# Tuning a minibinder against a fungal cellulase

The target was a cellulase from Dikarya, possibly a single domain of the enzyme: MKYSVTFLLALASAAHALSGQATTTRYYDGTEGACGCGFTSGNFAWQTGISSGVYTAAASQALFGDDSTWCGTGCGTCYELTSTGDSPCSSCGAGGASGESIIVMVTNLCPNSGNAQWCPAVGGTNDYGYSYHFDIMASSSALGEVLGDNPVVNFSEVACPSAATTDYDQCVCATS

The starting design was a 73-residue minibinder: MTREEFLRRYAAQKQRQDDFQKEFNERAKGGMTRAEKEAMAQGYLAEVIPEMKELKAYARANGLKIFFAPIVP

Structure prediction before any mutation:
Amino acid sequence: MKYSVTFLLALASAAHALSGQATTTRYYDGTEGACGCGFTSGNFAWQTGISSGVYTAAASQALFGDDSTWCGTGCGTCYELTSTGDSPCSSCGAGGASGESIIVMVTNLCPNSGNAQWCPAVGGTNDYGYSYHFDIMASSSALGEVLGDNPVVNFSEVACPSAATTDYDQCVCATS
Amino acid sequence: MTREEFLRRYAAQKQRQDDFQKEFNERAKGGMTRAEKEAMAQGYLAEVIPEMKELKAYARANGLKIFFAPIVP
């Protein structure tokens, strides 16, 4: 059957849908990010605990949107991240959780100018040879334990769960 | 707050974050557990989040776009 469950992925399969391998890290800054999420009272709580089963991430420039620093075209896009079990270097983290997956929504930017070690520029690589990075918001107890410790992940764009799409409508960039 | 005061405080907070990231990276070279990394980052954030929120509120009220890069622990 060529119209199986994939029809439930009515997301825009852009001709340039990003997939591949990425490094990951964690961050704890729950303030409003570069997608304008968390403006209302309780900003910090929003970034740390959007609807069940979805995490948020500060993505490197190609995932966030070219050279944008605010409301990049990648804002609100969801990715499934699957741990390879390995971190990118012996001092980079313990890795782990091989084969475990989470869904992240891009809500923030990890700029190259602020962290070239981890967050590559468009067309470049980070210090570990990867062209993509997800810095995952980790201050929720549900967030930090399921993916391991800074693993390299396989990632692919997926449709956001409907609850996460509803949560994204609270973000300033949802109306741009 | 005045625009001049805003610009000074914004620059100061960006420098404070750069300094923290450098300190974090240096200590991580010596080996930190995940719990130690989290505690160090959370301690910093507890100190700076009120200032960051005030700066972002001023920026939004005045049509300015500002951004603090996340700390990468």

The site was made mostly of loops, with a short strand running from target T25 to Y27. The binder's second helix lay across target Y28, D29, T31 and E32, while its C-terminal loop reached toward target W70, P111 and W118.

All structures and binding effects described here were computed, and none was measured in a laboratory. In each round, a script mutated the best design so far, called the reference, and the variant was compared with it.

## Round 1: position 72

Changing V to E at position 72 lowered the predicted affinity. In the binder's terminal loop, V72 had rested against target T25, N115 and W118, whereas the variant could not be placed reliably on the target. Burying a carboxylate beside tryptophan probably cost more than burying the small, nonpolar valine.

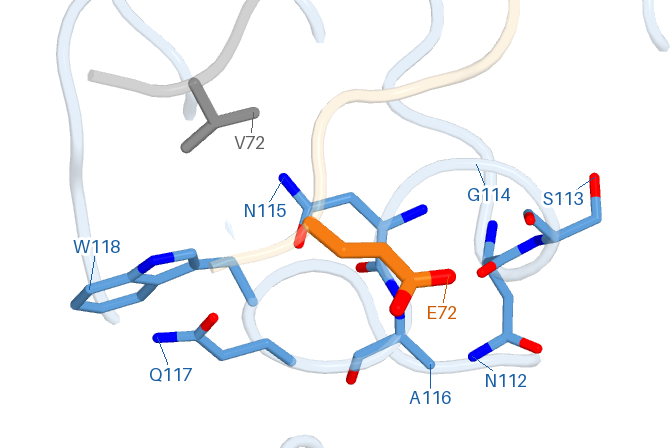
V to E at position 72 near target N115 and W118, with the variant laid onto the earlier pose, the old side chain gray, the new one orange and target residues blue. Each close-up shows one of several predicted models, with close polar atoms joined by dashes; some don't hold up in repeat predictions, and the text doesn't count them.

## Round 2: position 38

The mutation E to L at position 38 was inferior by the score. Binder E38, on the second helix, had leaned on target Y28. Leucine might seem a natural partner for an aromatic ring, but no dependable pose emerged, leaving the cause unclear.

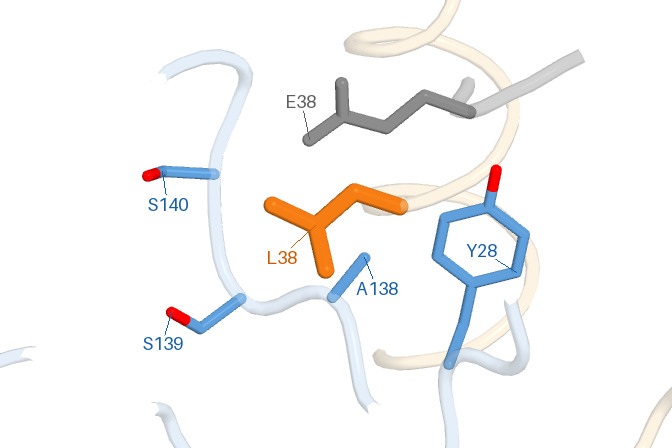
E to L at position 38, with target Y28, A138, S139 and S140.

## Round 3: position 67

Replacing F with Y at position 67 was expected to reduce affinity. This binder loop residue had nestled among target A34, L109 and P111, and the variant's placement was uncertain. That nonpolar patch may have had no room, or no hydrogen-bond partner, for the added hydroxyl.

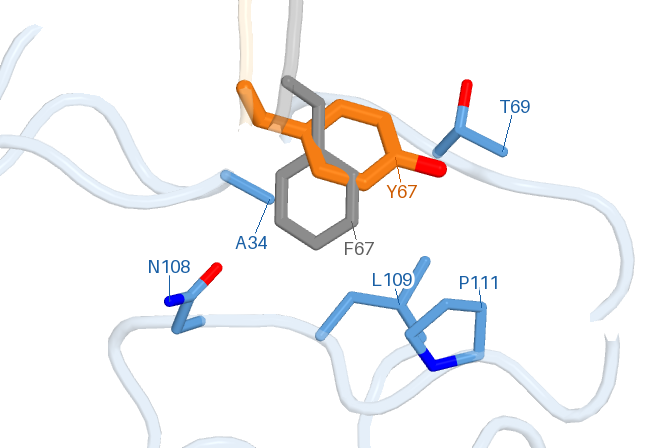
F to Y at position 67, with target A34, L109 and P111.

## Round 4: position 69

Predicted affinity fell with A to L at position 69. The methyl group of binder A69 had touched target P111, while the leucine variant found no convincing pose. The terminal loop may have run too close to the target here for a larger side chain.

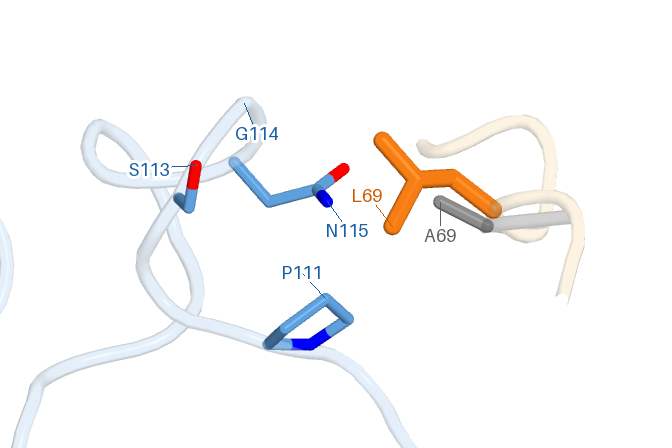
A to L at position 69, with target P111, G114 and N115.

## Round 5: positions 60, 67 and 71

Together, R to N at position 60, F to W at position 67 and I to Q at position 71 were inferior by the score. Binder R60 had formed a salt bridge with target E32 and lain against F39. Binder F67 had occupied the nonpolar patch, and I71 had only grazed target R26, Y27 and D135. The lost charge or the bulkier ring could have mattered, but no reliable pose resulted and the effects could not be separated.

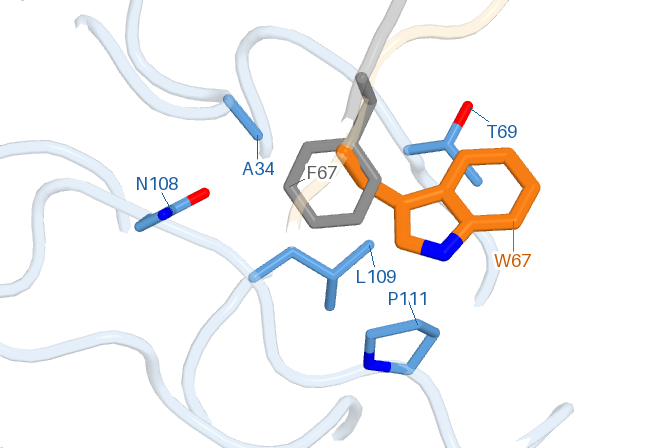
F to W at position 67, with target A34, L109 and P111.

## Round 6: position 60

On its own, R to Q at position 60 gave lower predicted affinity, and the binder's placement was again unresolved. Neutral glutamine could not reproduce the second helix's salt bridge to target E32, and it offered less surface to target F39. Arginine's charge and reach probably both helped.

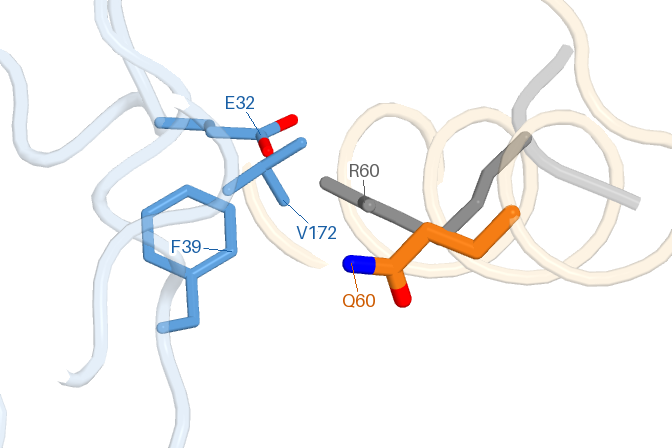
R to Q at position 60, with target E32 and F39.

## Round 7: position 68

The mutation F to Y at position 68 was expected to reduce affinity. Binder F68, in the terminal loop, had made no consistent contact with the target, and the variant had no trustworthy pose. The contacts did not explain this result.

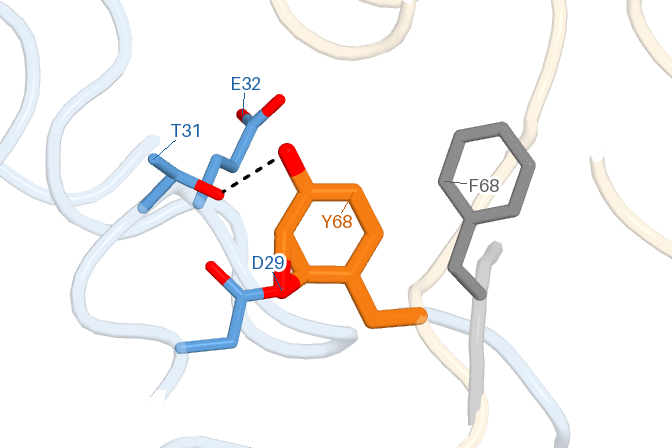
F to Y at position 68, with target D29, T31 and E32.

## Round 8: position 41

Exchanging A for M at position 41 proved inferior by the score. Binder A41 had sat against target Y28, and the variant could not be positioned with confidence. A long methionine may have crowded the close approach of helix to ring.

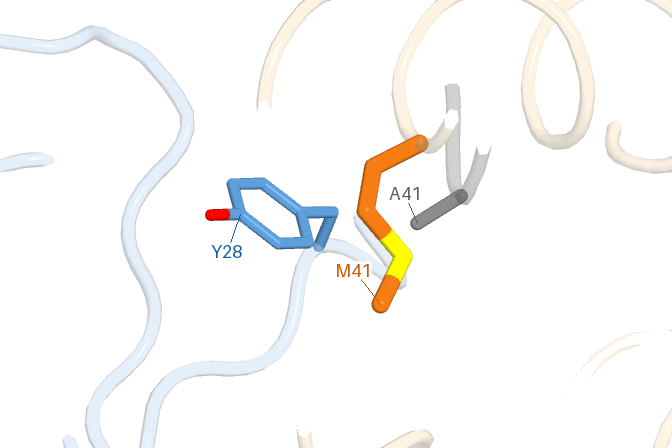
A to M at position 41, with target Y28.

## Round 9: position 68

With F to S at position 68, predicted affinity was lower and the pose was uncertain. Since both serine and tyrosine fared poorly, binder F68 may have supported the binder's own structure. However, every variant so far had lacked a reliable pose, so the starting arrangement may simply have been fragile. The starting design was still the reference.

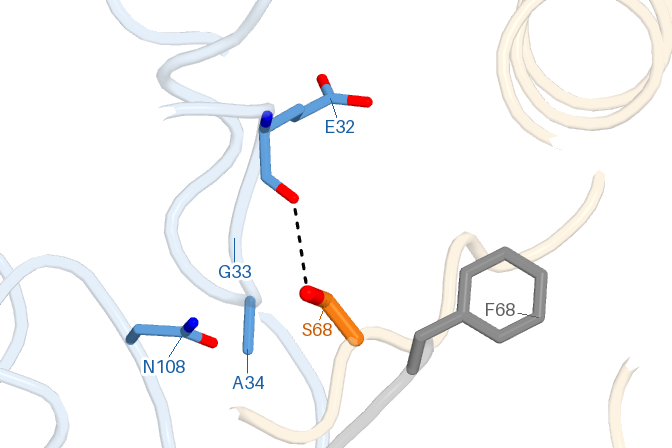
F to S at position 68, with target E32, G33, A34 and N108.

## Round 10: position 34

Changing R to Y at position 34 raised the predicted affinity. On the second helix, binder R34 had formed a salt bridge with target E145 but had also sat near the positive charge of target R26. Tyrosine packed against target R26, S141, G144 and D149, and hydrogen-bonded to the G144 backbone. Relief from repulsion and the ring's fit apparently outweighed the lost salt bridge.

Elsewhere, binder K37 gained a hydrogen bond to the backbone of target C92, though it also came near target R26. The backbone of binder P73 bonded to target N150. This variant became the reference.

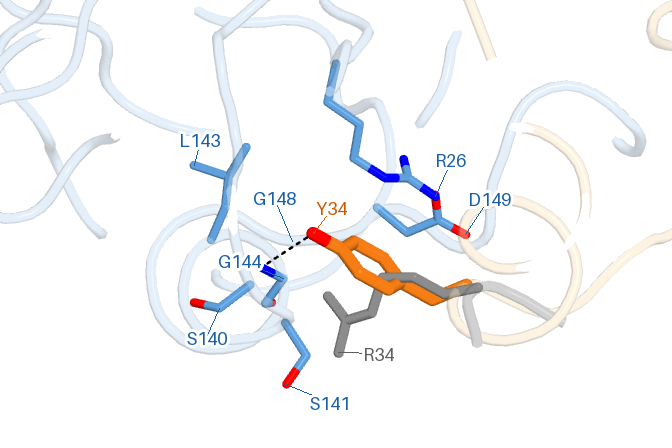
R to Y at position 34, with target R26, S141, G144 and D149.

## Round 11: positions 29, 38 and 60

The combination of K to N at position 29, E to Y at position 38 and R to S at position 60 was far inferior by the score. Binder K29, on the first helix, had only brushed target S91. The other mutations replaced residues contacting target Y28 and E32, and no credible pose remained. Both positions had been sensitive before, but neither could be singled out.

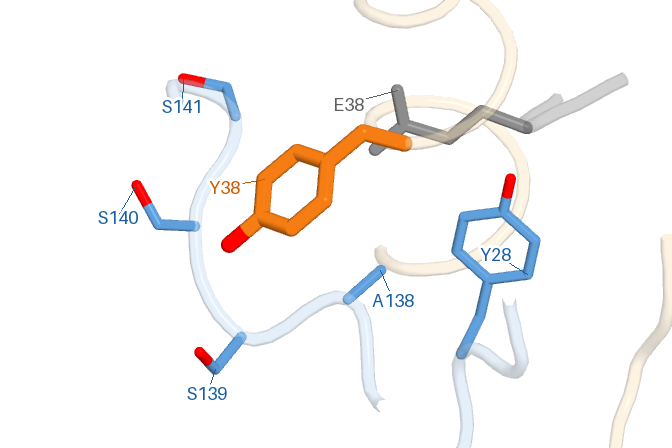
E to Y at position 38, with target Y28, S140 and S141.

## Round 12: positions 28, 45 and 65

Introducing A to R at position 28, L to D at position 45 and K to Q at position 65 was expected to reduce affinity. On the first helix, binder R28 only skimmed target S91, as alanine had. Binder D45 kept leucine's contacts with target Y28 and D29 but put a negative charge beside D29, a plausible penalty. Binder position 65, in the loop, moved from target W70 to T69.

Binder K56 gained a salt bridge to target D29, and binder E38 a hydrogen bond to the target S141 backbone. However, binder N25, K37 and F67 lost their contacts with target Q117, C92 and A34, respectively.

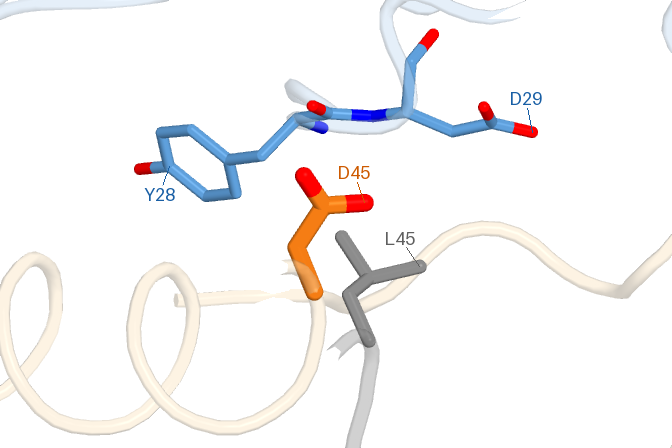
L to D at position 45, with target Y28 and D29.

## Round 13: positions 41, 69 and 70

Predicted affinity dropped with A to L at position 41, A to F at position 69 and P to E at position 70. Binder L41 still met target Y28, but F69 lost alanine's contact with target P111. Binder P70 had packed against target Y27 and A58. Glutamate kept Y27 and hydrogen-bonded to the D29 backbone, while bringing its charge close to that acidic residue.

The pose shifted, adding contacts with target S141 and D29 but losing those with Q117, C92 and W70. Bulk, repulsion and the loss of proline's rigidity were all possible causes.

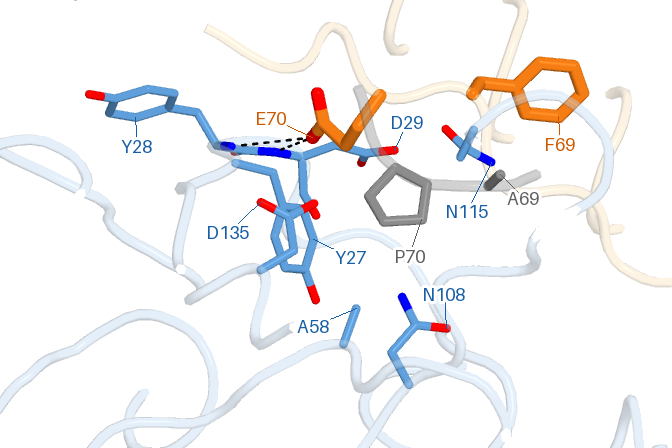
P to E at position 70 and A to F at position 69, with target Y27, D29, A58 and N115.

## Round 14: position 38

The variant with E to N at position 38 was inferior by the score. Asparagine still touched target Y28, but neighboring binder K37 lost its hydrogen bond to the target C92 backbone. Leucine, tyrosine and asparagine all lacked glutamate's charge, which may have helped organize this part of the helix.

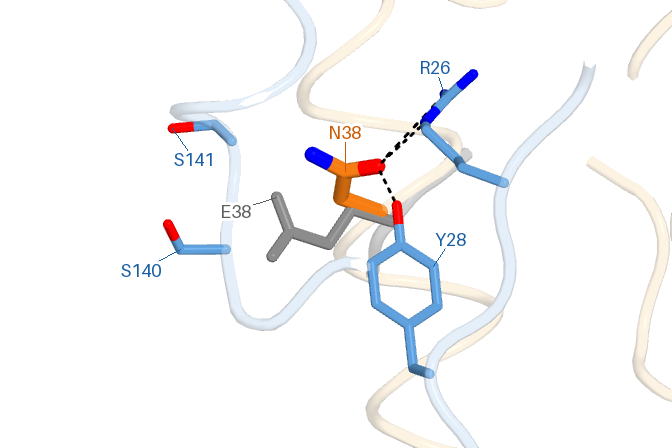
E to N at position 38, with target R26, Y28 and S141.

## Round 15: positions 37, 42 and 56

Three mutations on the second helix, K to H at position 37, Q to R at position 42 and K to Y at position 56, gave much higher predicted affinity. Histidine gave up lysine's bonds to target C92 and D149 and only lightly touched target R26, but it removed the like-charge pairing there. Binder R42 lay against target Y28, as glutamine had, possibly adding a cation–π attraction. Binder Y56 traded hydrogen bonds to target T31 and the E32 backbone for packing on T31.

The backbone of binder Y34 also gained a hydrogen bond to target R26. Less repulsion and better packing may have driven the gain, though no mutation was tested alone. All three were carried into the new reference.

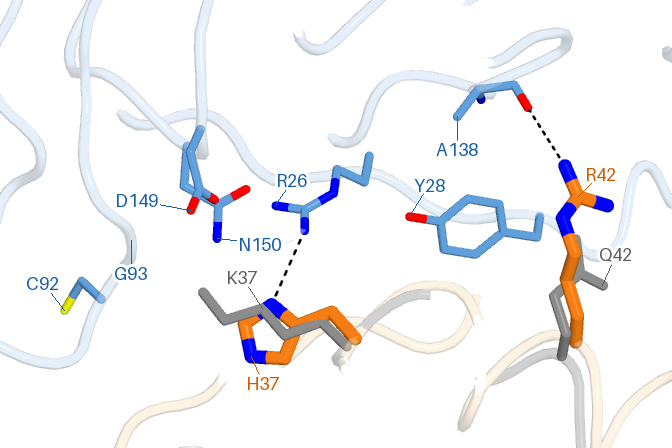
K to H at position 37 and Q to R at position 42, with target R26, Y28, C92 and D149.

## Round 16: position 73

Replacing P with V at position 73 was expected to enhance affinity. In the reference, the binder's terminal proline had made only glancing contact with target T25, R26 and N150. Valine packed against target R26 and Y28, and its backbone hydrogen-bonded to N150 and to the backbone of R26. Unlike proline, valine has a backbone NH, which probably let it pair with the target's strand. The mutation was kept.

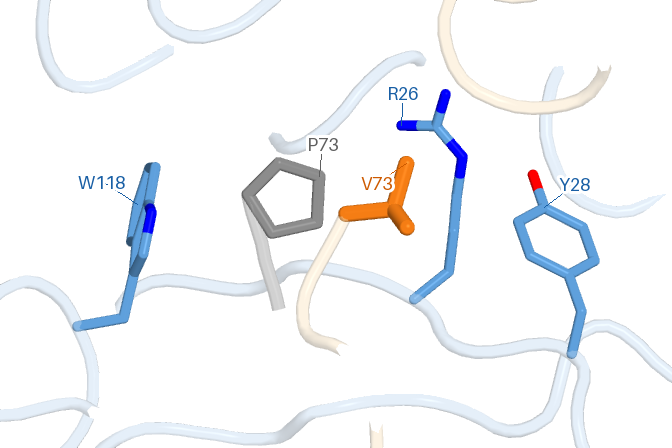
P to V at position 73, with target R26, Y28 and W118.

## The final design

The best design overall came from round 16: MTREEFLRRYAAQKQRQDDFQKEFNERAKGGMTYAEHEAMARGYLAEVIPEMKELYAYARANGLKIFFAPIVV

It carried Y34, H37, R42, Y56 and V73, and was far superior to the start by the score. In its confidently modelled interface, binder H37 hydrogen-bonded to target R26, while binder M52, K53 and Y56 gathered against target F44.

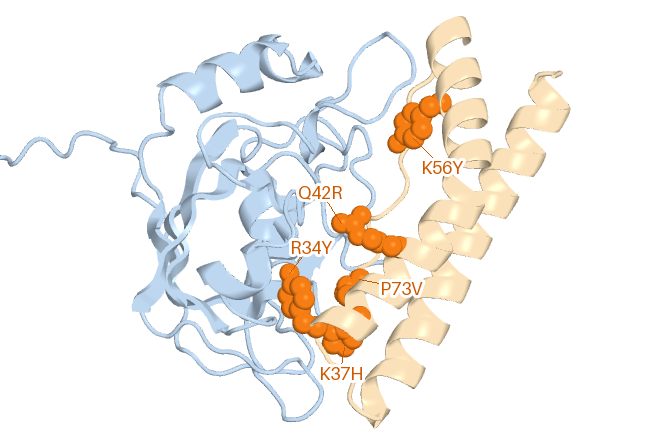
The final complex, with the target pale blue, the binder pale orange and side chains that differ from the start as orange spheres.

## What this target wants

Around target R26, the predictions favored neutral partners: tyrosine at binder position 34 and a valine with a free backbone NH at 73. Histidine at 37 fitted this pattern, although it was favored only together with R42 and Y56.

Along the second helix, they favored covering target Y28 with binder E38, a small A41, a long R42 and a nonpolar L45. Binder Y56 supplied a ring against target T31, E32 and F44. Arginine was preferred at binder position 60, although it was not among the final contacts.

In the binder's terminal loop, the models favored phenylalanine at 67 and alanine at 69 against target P111, proline at 70 against target Y27, and valine at 72 against target W118. They also favored keeping binder F68, for unclear reasons.

The predictions argued against positive charge beside target R26, acidic side chains near target D29 or W118, and extra bulk at binder positions 41, 67 and 69. Several of these cautions rested on combined mutations or uncertain poses, so they remain tentative.